The binder covers two adjoining surfaces of a baseplate assembly protein from a Chloroflexota bacterium: an aspartate-rich helix with the loop that follows it, and a largely hydrophobic patch of strands beside another helix.

Target sequence: MKNLVLPVTELPAGTRITTEGALTAQDLDDALATADPGALVALLDQHLFIAAYFRTFTVQKAGGKTTDIECIVLLFPDKAGPQAVVSGRGDAMLAFGYRPISVRQTFGDSSRAMSIDGVIRDPSGAQISVTNVRVLYALANVVVQISIQDDPKNVDPLDGVELASRELQYLRLSAPLAPPK

The starting antibody Fv: VH: DVQLQESGPSLVKPSQTLSLTCSVTGDVSFKSPWSWIRKFPGNRLEYMGFVSGNGFALYNPSLKSRISITRDTSKNQYYLDLNSVTTEDTATYYCANLNRDYWGQGTLVTVSA VL: DIVLTQSPATLSVTPGNSVSLSCRASQSVGSKLHWYQQKSHESPRLLIKYASTLMSGIPSRFSGSGSGTDFTLSINSVETEDFGMYFCQQAYGFPLTFGGGTKLEIK

Co-folded model of the target and the binder:
């Protein structure tokens, strides 16, 4: 599992892994930040979900500011589950206020790219505005979710798309995947 | 196996900041979002907003200039701050994880001179 | 905001009789409507998710129906433990919203 997740070597020098680990189906449902109880768990069970792993990264920037990145990979027995998850999870995110991003590129077998604006706290405790860009794609028997979060002035929605493209290339070159059916 | 407990003052004066703490015990994902919901006299429920596992927060637009929802990952605690309160903010306040149907007991906060 | 209108505001019933509670949404929410019960001095408890899916541990005398804008919670043969407040809640759009509630009380 951890070998399917974006390696830190694909990110700018000075980037640090902050957390990583395995996720259960319930953990994945919780990570949606929605009031959609059990929806993702049911979808994962229906498609015989096997395992998930996540890795978060911090890209250090000037003035003590950071860009936060998260990569989550889900493993299934075949390609039907990944495509169902991209469709169903994508629809749930749109319904909860995520907005689609216009992109020219189709990732993998299917993909969704979205963003949402909200707030976080900086180290001093001050509330600051952020944009969260999320790209979700299916490739063979896996789903990848890439998230990038920073000040709206510092994140172009296409930066999340570029990062997702790097993970997709990594998967095609480095990780064995089941062939498409 | 998961328990939520709200704590804070039961009486707050108008124009002050209402500050509440939600303490969480038991095994729950650090990625879980935590919400604050309040119930006014007369049984009207209002969703106030949430904070996600990574500190991202989203607030009800009706409250966005007055509300702050935060977390302390080291203490497994979640905080609500509501500034510039009026008597109309008198309510029972709940912290909740709506995906798991986990709710605190609720704490009544009265705003009165 | 999506407004949820519950009726009746109060419903008096003799135990053993059946009742239906109504929730109407100001716009379609598909099936993303949940029903909560809140008894005196207790926290809300989720009874039914997605209009019709009964939560584990909830008695089978509870059922839900509807989609779009009109939803119904039904209780067959009300028991004394069922008295309290019932709220519908939509999970279709942010902010999440609740209905005004129906008080179920003993006749």
């Amino acid at each position: 599992m951890k070998n399917l997740v974006l390696p830190v070597t694909e990110l700018p020098a000075g980037t640090r892994i902050t957390t990583e680990g395995a996720l259960t189906a319930q953990d994945l449902d919780d990570a949606l930040a929605t009031a959609d109880p059990g929806a993702l768990v049911a979808l994962l069970d229906q498609h015989l979900f096997i395992a998930a792993y996540f890795r978060t990264f911090t890209v250090q920037k000037a003035g003590g500011k950071t860009t936060d990145i998260e990569c989550i990979v889900l493993l299934f027995p075949d390609k039907a589950g990944p495509q169902a998850v991209v469709s169903g999870r994508g629809d749930a995110m749109l319904a909860f206020g995520y907005r689609p991003i216009s992109v020219r590129q189709t990732f993998g077998d299917s993909s969704r790219a979205m963003s949402i604006d909200g707030v976080i706290r900086d180290p001093s405790g001050a509330q600051i505005s952020v944009t969260n860009v999320r790209v979700l794609y299916a490739l063979a028997n896996v789903v990848v979710q890439i998230s990038i979060q920073d000040d709206p002035k510092n994140v172009d929605p296409l930066d999340g798309v570029e990062l997702a493209s790097r993970e997709l290339q990594y998967l095609r070159l480095s990780a064995p995947l089941a062939p498409p059916k | 196996d998961v328990q939520l407990q709200e704590s804070g003052p039961s009486l707050v004066k108008p124009s002050q900041t209402l500050s509440l703490t939600c303490s969480v015990t038991g095994d729950v994902s650090f990625k879980s979002p935590w919400s604050w919901i309040r119930k006014f006299p007369g049984n009207r429920l209002e969703y106030m907003g949430f904070v996600s596992g990574n500190g991202f927060a989203l607030y009800n637009p009706s409250l966005k200039s007055r509300i702050s929802i935060t977390r302390d990952t080291s203490k497994n605690q979640y905080y609500l701050d509501l500034n510039s309160v009026t008597t109309e903010d008198t309510a029972t306040y709940y912290c909740a994880n709506l995906n798991r149907d986990y709710w605190g007991q609720g704490t009544l906060v009265t705003v009165s001179a | 905001d999506i407004v949820l209108t519950q009726s009746p505001a109060t419903l008096s019933v003799t135990p053993g009789n059946s009742v239906s509670l109504s929730c109407r949404a100001s716009q379609s929410v598909g099936s993303k409507l949940h029903w909560y019960q809140q008894k005196s001095h207790e926290s809300p408890r989720l009874l039914i998710k997605y209009a019709s899916t009964l939560m584990s541990g909830i008695p089978s005398r509870f059922s839900g129906s509807g989609s779009g804008t009109d939803f119904t919670l039904s209780i067959n043969s009300v028991e004394t433990e069922d008295f309290g407040m019932y709220f519908c809640q939509q999970a279709y759009g942010f902010p999440l919203t609740f209905g005004g509630g129906t008080k179920l009380e003993i006749k």

All structures and binding effects here come from computation rather than measurement. Numbering is sequential along each chain; binder residues are marked heavy or light, and all others belong to the target. Each round alters the working design, the best one so far.

## Round 1: heavy F56->Y

Heavy F56, in CDR-H2, rests on target strand residues D117, G118 and V130. Does heavy F56->Y leave binding better or worse?

Far worse, by prediction, so phenylalanine stays. The variant cannot be placed reliably on the target, leaving no contacts to interpret. One possibility is that the added hydroxyl is costly to bury here.

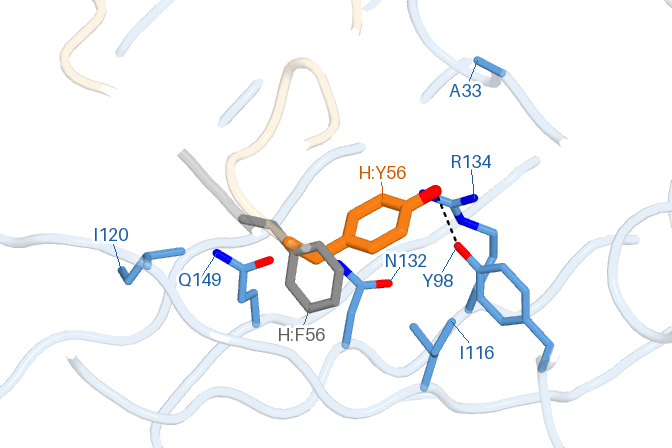
Heavy F56->Y, with the old side chain in gray, the new in orange, and target residues including I116, I120, N132 and Q149 in blue. Each close-up shows one of several predicted models, with close polar atoms joined by dashes; the text follows the consensus of the predictions, so the two can differ.

## Round 2: light Y50->N

Light Y50, in CDR-L2, hydrogen-bonds to target D36 and lies against D36 and A39. What does light Y50->N do to binding?

It enhances predicted binding and joins the working design. Asparagine keeps the hydrogen bond without the packing, and neighbouring light K49 gains a salt bridge to D36. The smaller side chain may give that charge pair room to form.

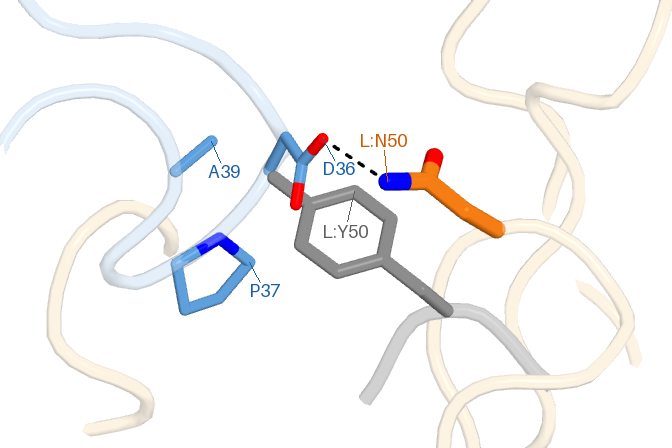
Light Y50->N with target D36, P37 and A39.

## Round 3: light F94->I

Light F94, in CDR-L3, covers target A95, F96 and G97. Is light F94->I an improvement or a regression?

A computed regression, so the change is dropped. Isoleucine still meets F96 and G97 but loses A95. A flat ring probably spans this helix end better than a short, branched chain.

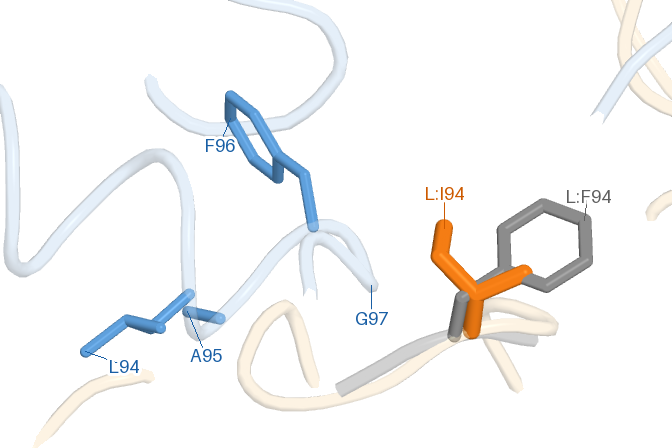
Light F94->I with target L94, A95, F96 and G97.

## Round 4: heavy N99->R

Heavy N99, in CDR-H3, touches target A33 and hydrogen-bonds to the backbones and side chains of D29 and T34. Would you expect heavy N99->R to make a better or a worse binder?

A much worse one in the model, and asparagine stays. Arginine forms a salt bridge with D29 and reaches more of the backbone, but light H34 loses its bond to A35 and light K49 its bridge to D36. The extra bulk may disturb how its neighbours hold the loop.

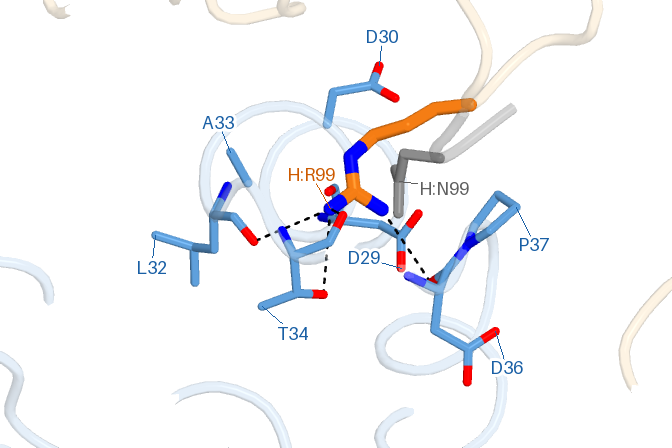
Heavy N99->R with target D29, D30, L32, T34 and D36.

## Round 5: heavy L98->I and light K32->R

Heavy L98, in CDR-H3, only grazes target P37, while light K32, in CDR-L1, has no lasting contact. Could heavy L98->I together with light K32->R give a tighter hold?

Yes, a tighter hold is predicted, and both are carried forward. The isoleucine sits against A35, while the arginine bonds to the backbone of T34 and leans on A92. Better packing or longer polar reach could explain the gain, but neither change is tested alone.

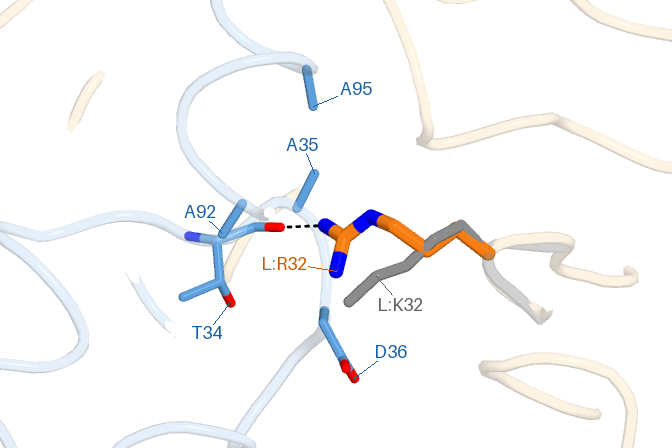
Light K32->R with target T34, A35, D36, A92 and A95.

## Round 6: heavy K31->R

Heavy K31, in CDR-H1, lies along target A31 and F54 and forms a salt bridge with E70. Is binding better or worse after heavy K31->R?

Predicted binding is far worse, so lysine remains. Arginine keeps the bridge but lies against L23 and D27 instead of A31 and F54. Charge alone seems insufficient: the slender lysine probably fits where a broad guanidinium group does not.

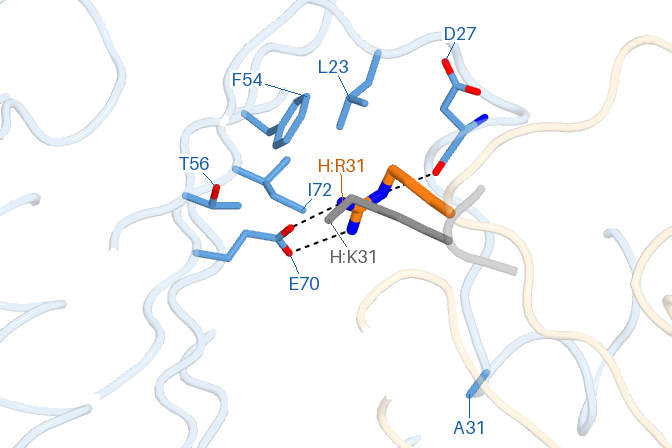
Heavy K31->R with target L23, D27, A31, F54 and E70.

## Round 7: heavy F56->V

Heavy F56 now contacts target I116, D117, G118 and V130. How does heavy F56->V affect binding?

It severely impairs modelled binding and is discarded. Valine retains G118 and V130 but no longer reaches I116 or D117. Taken with the tyrosine result, this suggests a site that needs both the ring's breadth and its nonpolar tip.

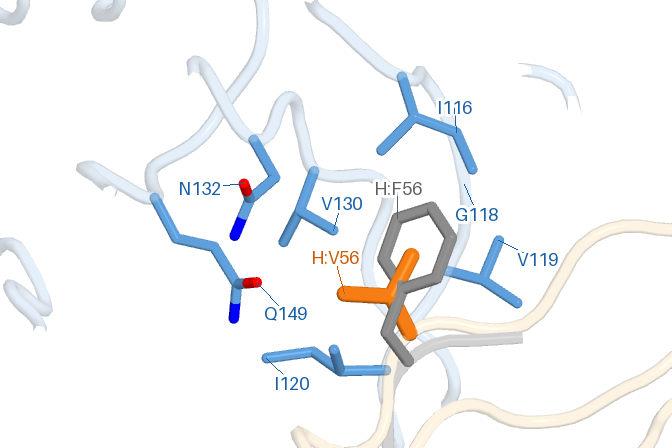
Heavy F56->V with target I116, G118, V119 and V130.

## Round 8: heavy D101->T

Heavy D101, in CDR-H3, just brushes target P37. Would heavy D101->T count as an improvement or a regression?

Neither; it is predicted to perform on par, and the working design keeps aspartate. Threonine settles against P37, while heavy N99 loses its bond to the A35 backbone. The gain and loss may cancel.

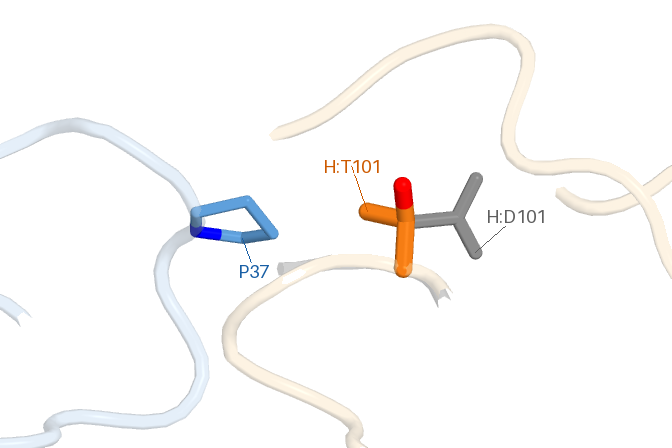
Heavy D101->T with target P37.

## Round 9: heavy F56->K

Heavy F56->K puts a flexible, charged chain where the ring meets target I116, D117, G118 and V130. Does that make a better or a worse binder?

A far worse one, as computed, and it is not kept. The binder shifts on the target, lysine lies against F96 and I116, and the backbone bond between heavy A57 and target V119 disappears. A charge is probably hard to bury here, and the phenylalanine may also help hold CDR-H2 against the strand.

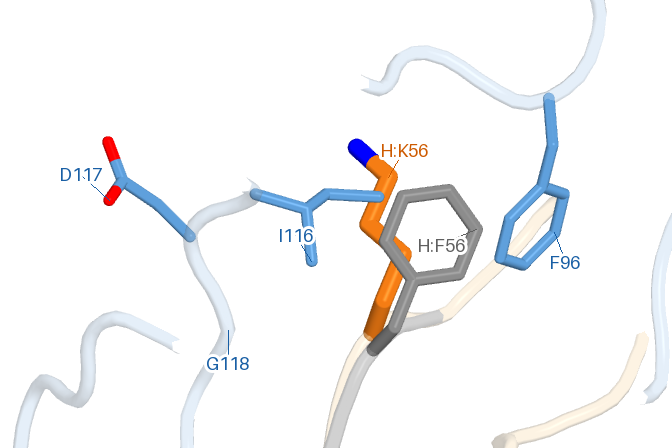
Heavy F56->K, with the old binder laid onto the new pose, beside target F96, I116, D117 and G118.

## Round 10: heavy G55->Y

Heavy G55, in CDR-H2, makes only glancing contact with target V119 and I120. Could heavy G55->Y tighten the hold?

No, the expected hold stays similar, and glycine is retained. Tyrosine merely skims V119, I120 and R121, so its large ring apparently adds little useful surface.

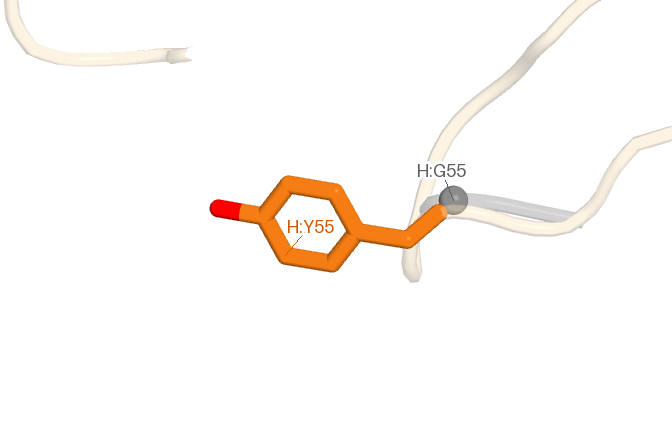
Heavy G55->Y, with no target residue near enough to be drawn.

## Round 11: heavy S29->R and light L96->A

Heavy S29, in CDR-H1, touches target D30, and light L96, in CDR-L3, touches target A95. Do heavy S29->R and light L96->A together leave binding better or worse?

Much worse in the prediction, so both are dropped. Neither new residue keeps a stable contact, and heavy K31 loses F54 and its bridge to E70. Arginine may unsettle CDR-H1, or alanine may leave a gap; the pairing prevents assigning blame.

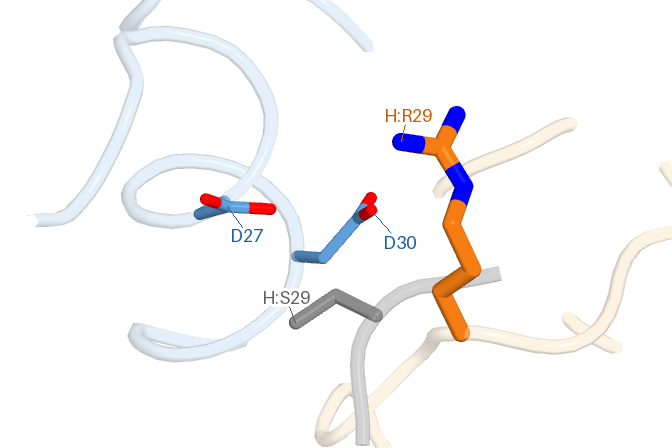
Heavy S29->R with target D27 and D30.

## Round 12: heavy N99->R

Heavy N99 now bonds to the backbone of target D29, T34 and A35 and to the T34 side chain, and touches A33. What does heavy N99->R do with the round 5 changes in place?

It again sharply impairs predicted binding and is rejected. Arginine bridges to D29 but lacks the A35 bond, and light R32 loses its bond to T34. In both settings, a new salt bridge seems to come at the expense of the surrounding network.

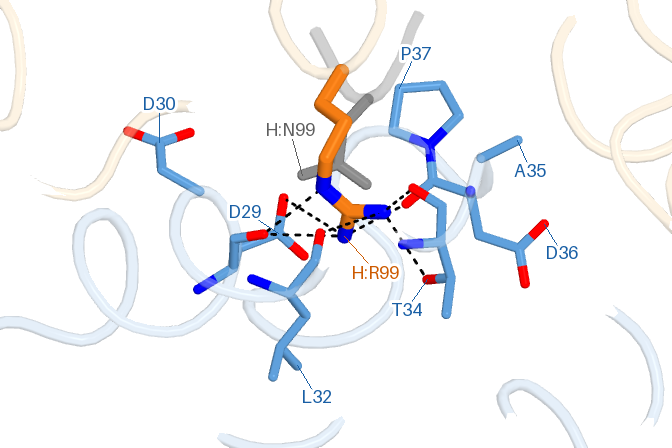
Heavy N99->R with target D29, L32, T34, A35 and D36.

## Round 13: heavy Y59->L

Heavy Y59, in CDR-H2, leans on target V119. In terms of binding, is heavy Y59->L a step forward or back?

Neither; the two are computed to be about equal, and tyrosine stays. Leucine covers V119 too, suggesting that this contact needs nonpolar surface but not necessarily a ring.

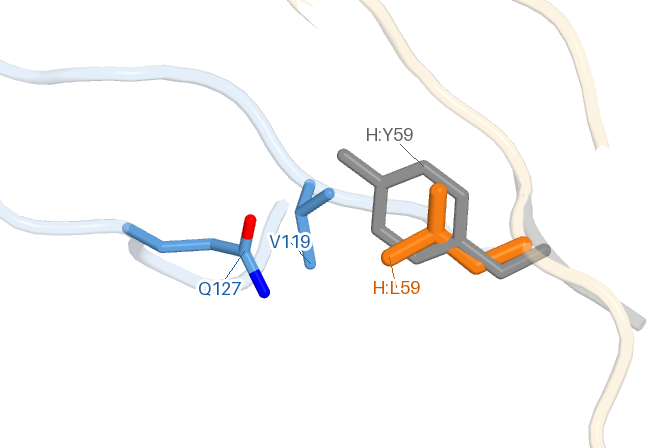
Heavy Y59->L with target V119 and Q127.

## Round 14: light H34->N

Light H34, in CDR-L1, hydrogen-bonds to the backbone of target A35. Would you judge the light H34->N variant a better or a worse binder?

Neither; it is comparable in the model, so histidine remains. Asparagine makes the same bond, although light N50 loses its bond to D36. Either side chain appears able to serve as the donor.

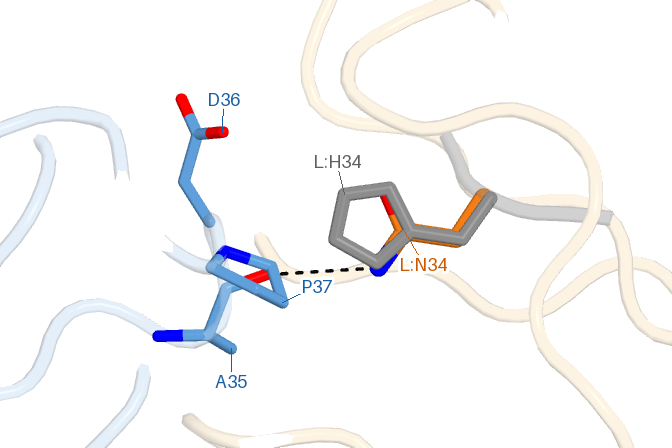
Light H34->N with target A35, D36 and P37.

## Round 15: heavy L58->K

Heavy L58, in CDR-H2, rests against target I116. Could heavy L58->K give the binder a firmer grip?

Yes, the predicted grip is firmer, and the change is kept. Lysine preserves the I116 contact, reaches G97 and bonds to the D117 backbone; elsewhere, light R32 gains a salt bridge to D36. Lysine's carbon chain probably does leucine's job while its amine adds a polar anchor.

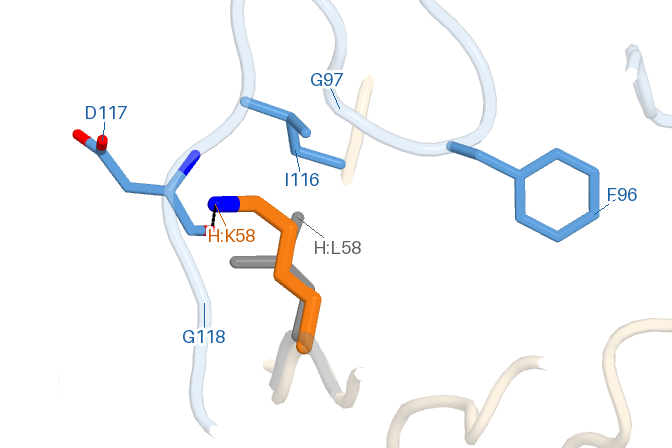
Heavy L58->K with target F96, G97, I116, D117 and G118.

## What this target wants

The best design overall carries heavy L58->K and L98->I with light K32->R and Y50->N. It is predicted to bind far better than the start, with a confidently modelled interface.

Its sequence: VH: DVQLQESGPSLVKPSQTLSLTCSVTGDVSFKSPWSWIRKFPGNRLEYMGFVSGNGFAKYNPSLKSRISITRDTSKNQYYLDLNSVTTEDTATYYCANINRDYWGQGTLVTVSA VL: DIVLTQSPATLSVTPGNSVSLSCRASQSVGSRLHWYQQKSHESPRLLIKNASTLMSGIPSRFSGSGSGTDFTLSINSVETEDFGMYFCQQAYGFPLTFGGGTKLEIK

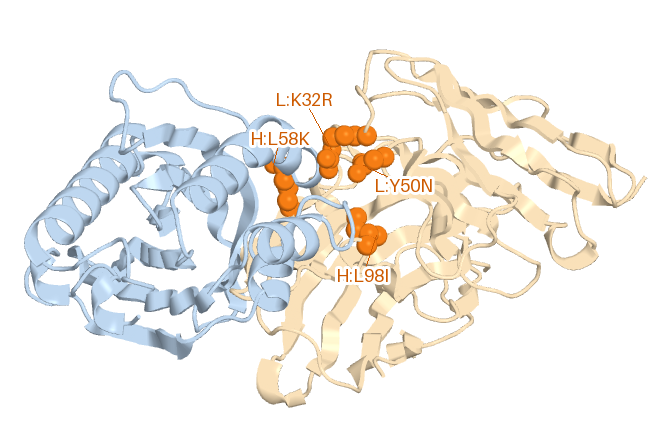
The whole final complex, with the target pale blue, the binder pale orange and side chains that differ from the start as orange spheres.

On the strands, the predictions favor phenylalanine at heavy 56 against target I116, D117, G118 and V130, next to the backbone bond from heavy A57 to V119. Lysine suits heavy 58, and either tyrosine or leucine serves at heavy 59. Heavy 31 prefers lysine to arginine for meeting target F54 and E70, and light 94 prefers phenylalanine to isoleucine over target F96 and G97.

Along the acidic helix and loop, they favor compact hydrogen-bonding side chains: asparagine at heavy 99 and light 50, and histidine or asparagine at light 34. Positive charges surround these, with heavy R100 pairing with target D30, and light K49 and light R32 with D36, though the benefit of light R32 is seen only together with heavy I98.

The predictions argue against a hydroxyl, a charge or a smaller side chain at heavy 56, against arginine at heavy 31 or 99, and against combining arginine at heavy 29 with alanine at light 96. Even on this acidic surface, a positive charge looks useful only where it fits without disrupting neighbouring contacts.